User: A histidine sits in a loop beside the helical site on my target, the tetracyclin repressor-like C-terminal domain-containing protein from Bosea vaviloviae. How does a nanobody meet that surface?

Target: MGITRSSFYNAFESREAMFMEALERYLERSPDRALAVVPPEGSVCALITATFKTVCQSLARDVDAKGCLAVNSVGALCNVDAELGPKVAAHMVERLGRIETLLGVAVARGELPHDTDIAATALTLKTFLVGLNVMAKVAPDRAALWSAAGAMLASFGILRESVTREA

Starting nanobody: QVQLQESGGGLVQPGGSLRLSCAASGRTDSIYSMSWFRQAPGKEREFVAVAILSVGRAFYADSVQGRFTVSRDDAKNTVYLQMNSLKPEDTAVYYCAISRRSGYGGAKSYWGQGTQVTVSS

Modelled complex:
Amino acid sequence: MGITRSSFYNAFESREAMFMEALERYLERSPDRALAVVPPEGSVCALITATFKTVCQSLARDVDAKGCLAVNSVGALCNVDAELGPKVAAHMVERLGRIETLLGVAVARGELPHDTDIAATALTLKTFLVGLNVMAKVAPDRAALWSAAGAMLASFGILRESVTREA
Amino acid sequence: QVQLQESGGGLVQPGGSLRLSCAASGRTDSIYSMSWFRQAPGKEREFVAVAILSVGRAFYADSVQGRFTVSRDDAKNTVYLQMNSLKPEDTAVYYCAISRRSGYGGAKSYWGQGTQVTVSS
């Protein structure tokens, strides 16, 4: 045999690791990356509001037309690929948990009612982020996307008007 | 109106465990959340964990998920932070915070003075 099995086998095995690393790097640069960090002080609701605004602005300026790697990976791999599907699903569940943590802190800081349904609200926010990514491919109107996001945030009592800093 | 007393800090080796306590006294009715924050030298204060009593949930920072656990003893008005598998980067002053409902909306938050945790060999 002229070909080593170790070399051939390593190429196949590293594909999943490379894909998950690429997904992780993409998420670190995404417009919604601020949701992964609990602000040490200040308003969590203002952070969430600003993040959704940034997402809508980013989606409206997306000339790449490549879409969201994370959203596309869910659609392509979850419940389809026996190796990558569960890993992508676990990653999305982890990201949802970070939103739940933010909402827990918002409740703890008195920004939201003490009996807020944190799990349902977090799922709504995450679902809406996915929906914004999909709808931007079809109807990339920043004002319309933000109007929808703002209305959703207002209905949960999350929407905050931030003070504009002079340049 | 509410006083918090943290205890249980100290020096521990990497991989070791500590249990922090935060005892609340005074106006402890209507406490609905209990949380831990930490601040390392030269860094901003960061969130560690929170227990939301009204929904029966606890939430943790990514850096401590699976290693730290919040629990409480309602009879003693005390919140605990069990810290396992400690790492040098867990070295910080740990602050307990609680929130209680105020009369007509809103909430009041109260902070402890902090307890030092040092993880080193």

Expert: Numbering sequentially along each chain, that histidine is the target's H114, touched by the binder's Y32, S54 and R101. The binder's F47, I52 and F59 lie against the neighbouring helix. All structures and binding changes here come from computer prediction, not from experiment.

User: In CDR3, S99 hydrogen-bonds to the backbone of target A108. Does S99T make a weaker binder?

Expert: No, a stronger one is predicted, and it becomes the reference. Threonine keeps the hydrogen bond, and its methyl may steady the loop. Elsewhere, binder D62 eases away from the target's like-charged E94 and stops packing on R98, so the cause is uncertain.

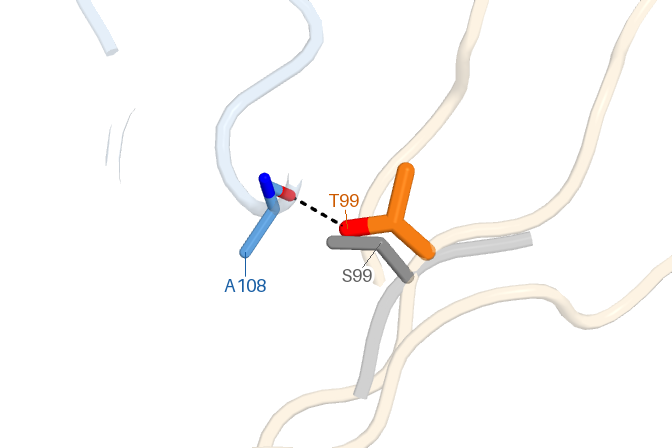
S99T beside target A108, with the old side chain gray, the new one orange and target residues blue. In every panel, a dashed line is a polar contact in that particular model; a bond that most other predictions lack is treated as absent in the text.

User: Y32 in CDR1 rests on target V107 and H114 and hydrogen-bonds to the V107 backbone. Does Y32N give the target a stronger partner?

Expert: No, a far weaker one in the prediction. Asparagine only grazes A108, the pose shifts, and binder R57 loses its salt bridge to target E100. The shorter side chain probably cannot hold this pose.

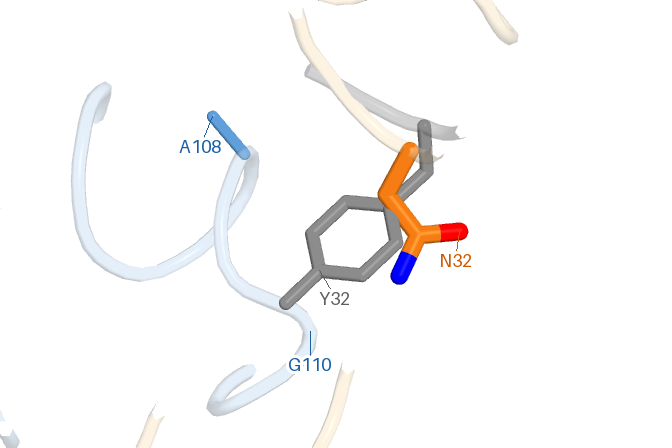
Y32N near target A108 and G110, with the old binder laid onto the new pose.

User: V55 in CDR2 leans on target D115. Does V55R cost any binding?

Expert: Yes, the predicted loss is large. Arginine beside aspartate sounds attractive, but no reliable pose emerges, so there are no contacts to explain the result.

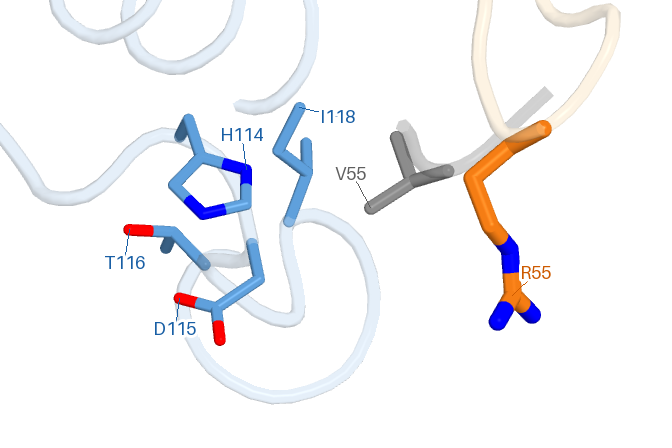
V55R laid onto the earlier pose, near target H114, D115, T116 and I118.

User: S109 in the binder's CDR3 just brushes target A108. Is S109T predicted to be the better binder?

Expert: No, it is predicted to be far worse, with no dependable placement on the target. The added methyl may disturb the loop's shape, though so faint a contact explains little.

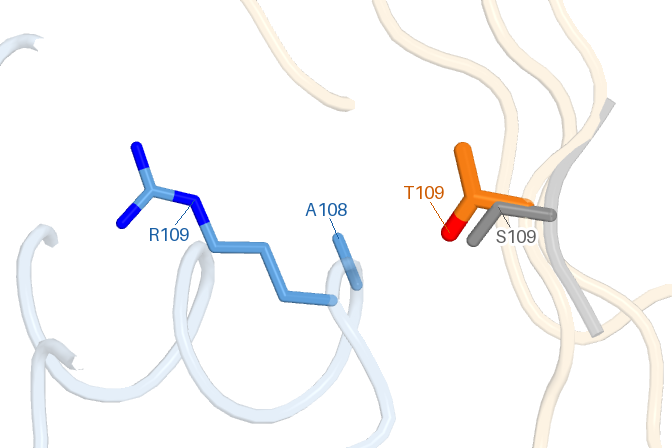
S109T laid onto the earlier pose, near target A108 and R109.

User: S33 in CDR1 sits against target A108. Does S33G weaken the binder?

Expert: No, it is predicted to be far stronger, so the reference now carries S33G+S99T. G33 makes a backbone-to-backbone hydrogen bond with A108, probably because losing the side chain lets the chains approach. The pose shifts: binder Y32 leaves V107 and H114 for A108 and G110, and framework F37 reaches target P39.

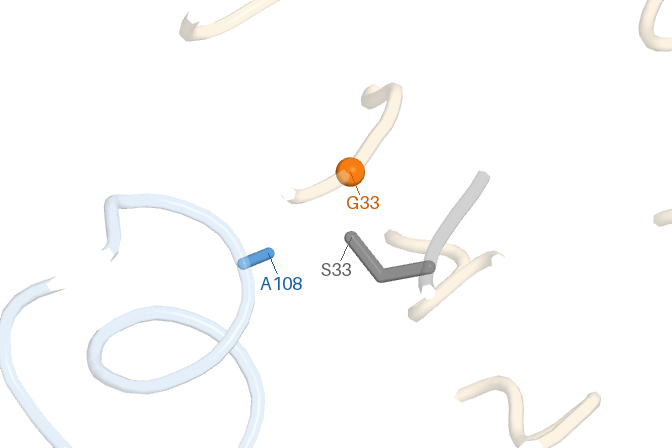
S33G beside target A108.

User: Y32 now lies across target A108, R109 and G110. Does Y32D make a stronger partner?

Expert: No, the modelled partner is much weaker. Aspartate hydrogen-bonds to H114, but G33's backbone bond disappears, as does binder V55's contact with H114. The new interaction may draw CDR1 out of position.

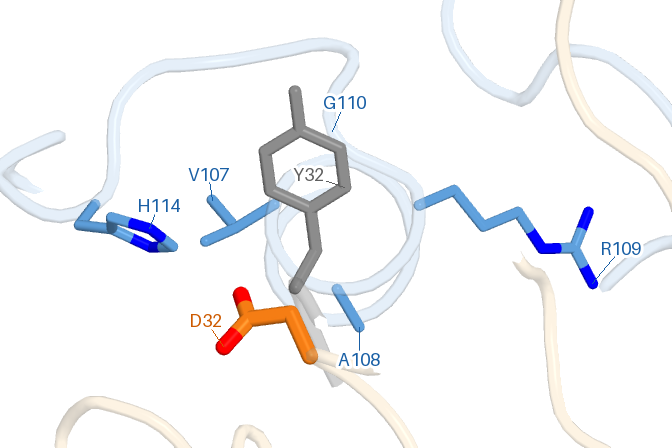
Y32D with target V107, A108, R109, G110 and H114.

User: G33 holds that backbone bond to target A108. Is there a cost to G33R?

Expert: Yes, much of the predicted binding goes, and the complex has no trustworthy arrangement. With glycine ahead of serine and arginine far behind glycine, there seems to be little room for a side chain.

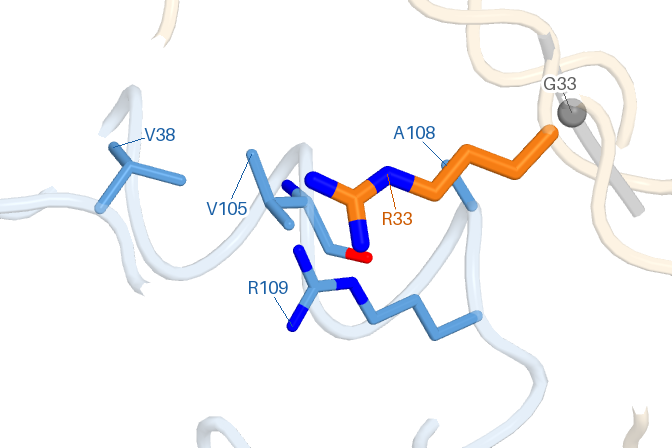
G33R laid onto the earlier pose, near target V38, V105, A108 and R109.

User: V50 in CDR2 touches target V105. Is V50F predicted to bind better?

Expert: No, far worse, and the prediction settles on no clear pose. A phenyl ring is probably too bulky for the space against the helix.

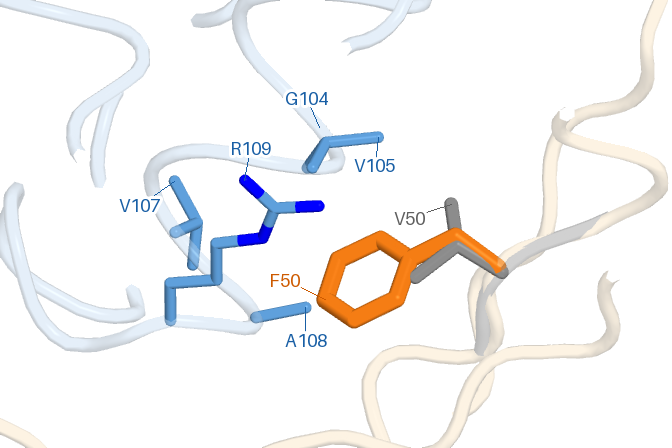
V50F laid onto the earlier pose, near target G104, V105, V107, A108 and R109.

User: F59 in CDR2 covers target E100, T101, G104 and I118. Does F59Q leave a weaker binder?

Expert: Yes, far weaker by prediction. The nanobody adopts a different pose, where glutamine meets E41 and hydrogen-bonds to R109 and the P39 backbone. Target G104 has no side chain, which likely leaves a flat patch that suits a ring better than a flexible amide.

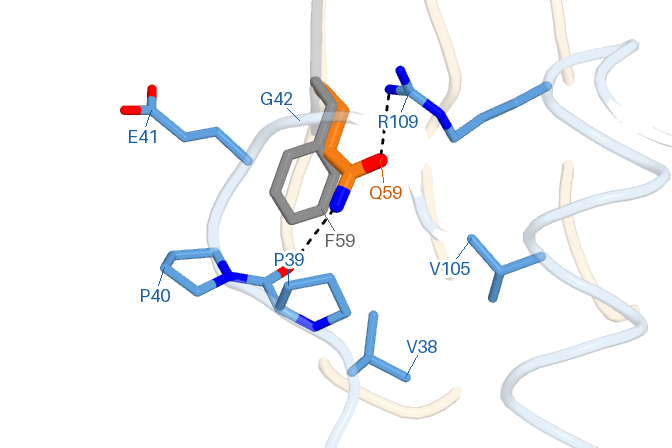
F59Q near target P39, E41 and R109, with the old binder laid onto the new pose.

User: Does F59I, replacing the same ring, offer a stronger partner?

Expert: No, a weaker one is expected, though the drop is smaller than with glutamine. Isoleucine keeps only T101, and binder D62 loses its salt bridge to target R98. Hydrophobicity apparently needs the ring's breadth to cover this patch.

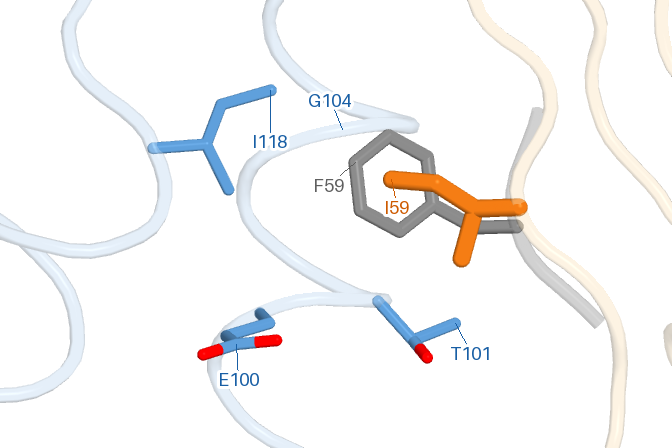
F59I with target E100, T101, G104 and I118.

User: In the current reference, V55 rests on target H114. Does V55R cost anything here?

Expert: No, predicted binding holds about level, and the reference keeps valine. Arginine also lies against H114. The same substitution fared badly before S33G, so the shifted pose may be what accommodates it.

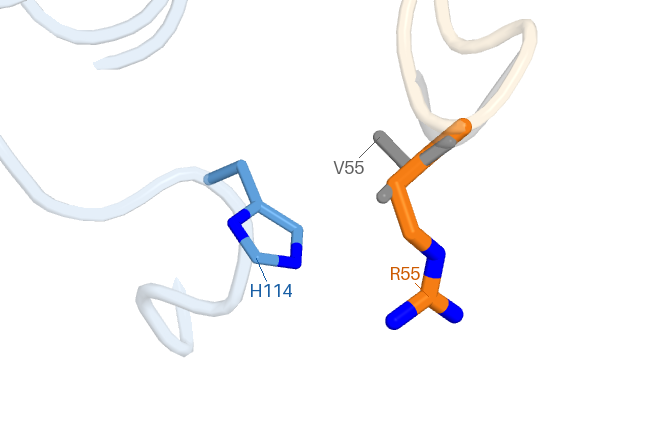
V55R beside target H114.

User: Back at V50, which contacts target V105, is V50A the better binder?

Expert: No, it is predicted to be far worse, with no convincing pose. Alanine may leave a gap where phenylalanine would crowd, suggesting a close fit for valine.

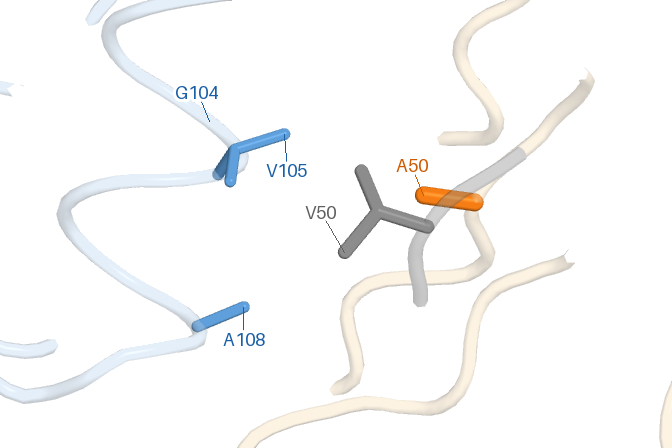
V50A with target G104, V105 and A108.

User: S54 in CDR2 only skims target H114. Does S54G weaken binding?

Expert: No, the prediction is about equivalent, and serine stays. Glycine makes no lasting contact, while binder R101 gains a hydrogen bond to the R109 backbone and touches G110. Either the serine contributes little or those gains offset its loss.

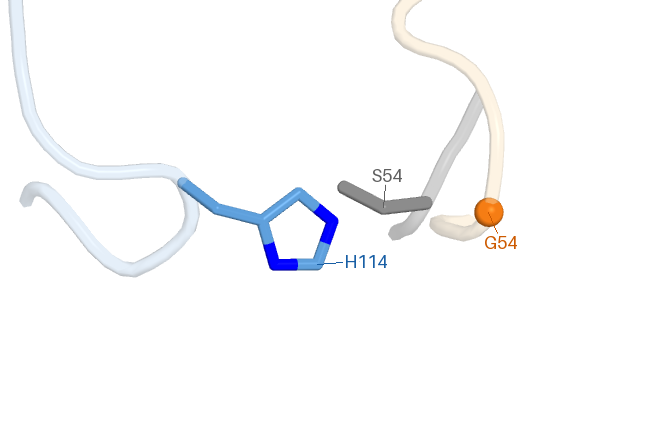
S54G near target H114.

User: T99 now sits against target R109. Does reverting it with T99S give a stronger partner?

Expert: No, an equivalent one as modelled, so threonine remains. Serine touches R109 too. The methyl's earlier advantage seems to fade once G33 is present.

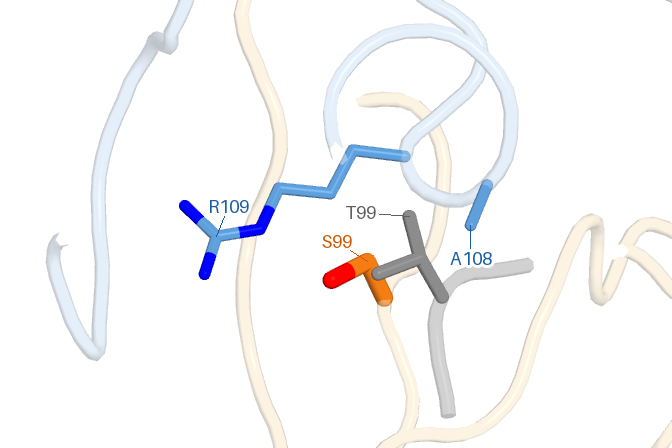
T99S with target A108 and R109.

User: Does Y32S cost binding, given tyrosine's contacts with target A108, R109 and G110?

Expert: No, computed binding is about the same, and the reference is unchanged. Serine keeps only A108, suggesting that the ring is dispensable in this pose.

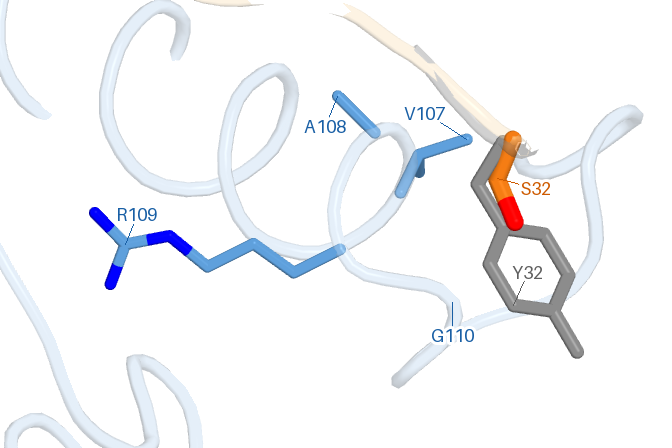
Y32S with target V107, A108, R109 and G110.

User: And is Y32L, replacing that same tyrosine, predicted to be better?

Expert: No, it is predicted to be comparable, so tyrosine stays. Leucine only brushes A108, R109 and G110. Aspartate's penalty therefore probably reflects its charge or competing hydrogen bond more than lost packing.

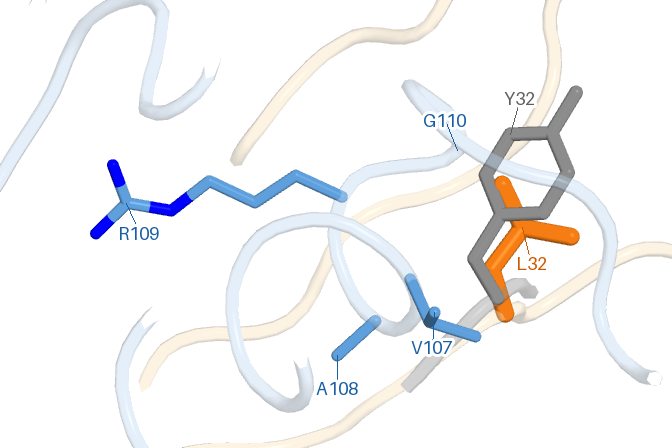
Y32L with target V107, A108, R109 and G110.

User: Which design is best overall?

Expert: S33G+S99T, which has a confidently modelled interface and is predicted to bind far better than the starting nanobody.

Final nanobody: QVQLQESGGGLVQPGGSLRLSCAASGRTDSIYGMSWFRQAPGKEREFVAVAILSVGRAFYADSVQGRFTVSRDDAKNTVYLQMNSLKPEDTAVYYCAITRRSGYGGAKSYWGQGTQVTVSS

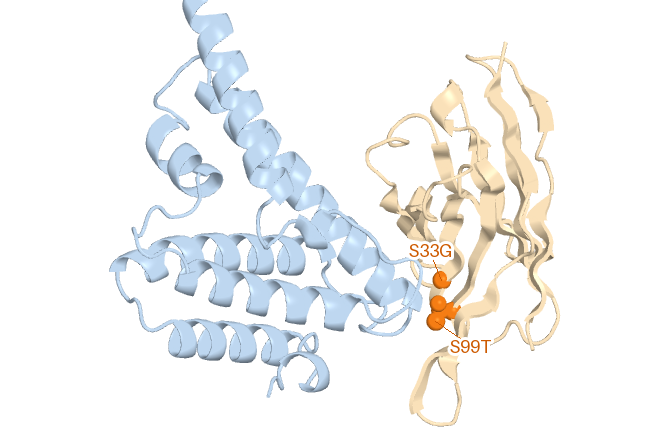
The final complex, with the target pale blue, the binder pale orange and the side chains that differ from the start as orange spheres.

User: What does this target want from a binder?

Expert: The predictions favor a close fit along its helix: glycine at binder position 33 to meet the A108 backbone, valine at 50 against V105, and an aromatic ring at 59 over G104. Around these, binder F47 and I52 pack on the helix, F37 and W111 meet the loop around P40, and D62 pairs with R98, although none of those is varied here.

With G33 in place, the binder tolerates tyrosine, serine or leucine at 32, serine or glycine at 54, valine or arginine at 55, and serine or threonine at 99. The predictions disfavor bulk at 33, phenylalanine or alanine at 50, losing the ring at 59, and aspartate at 32. Asparagine at 32 and threonine at 109 also fare badly, though both are tried only before S33G shifts the pose.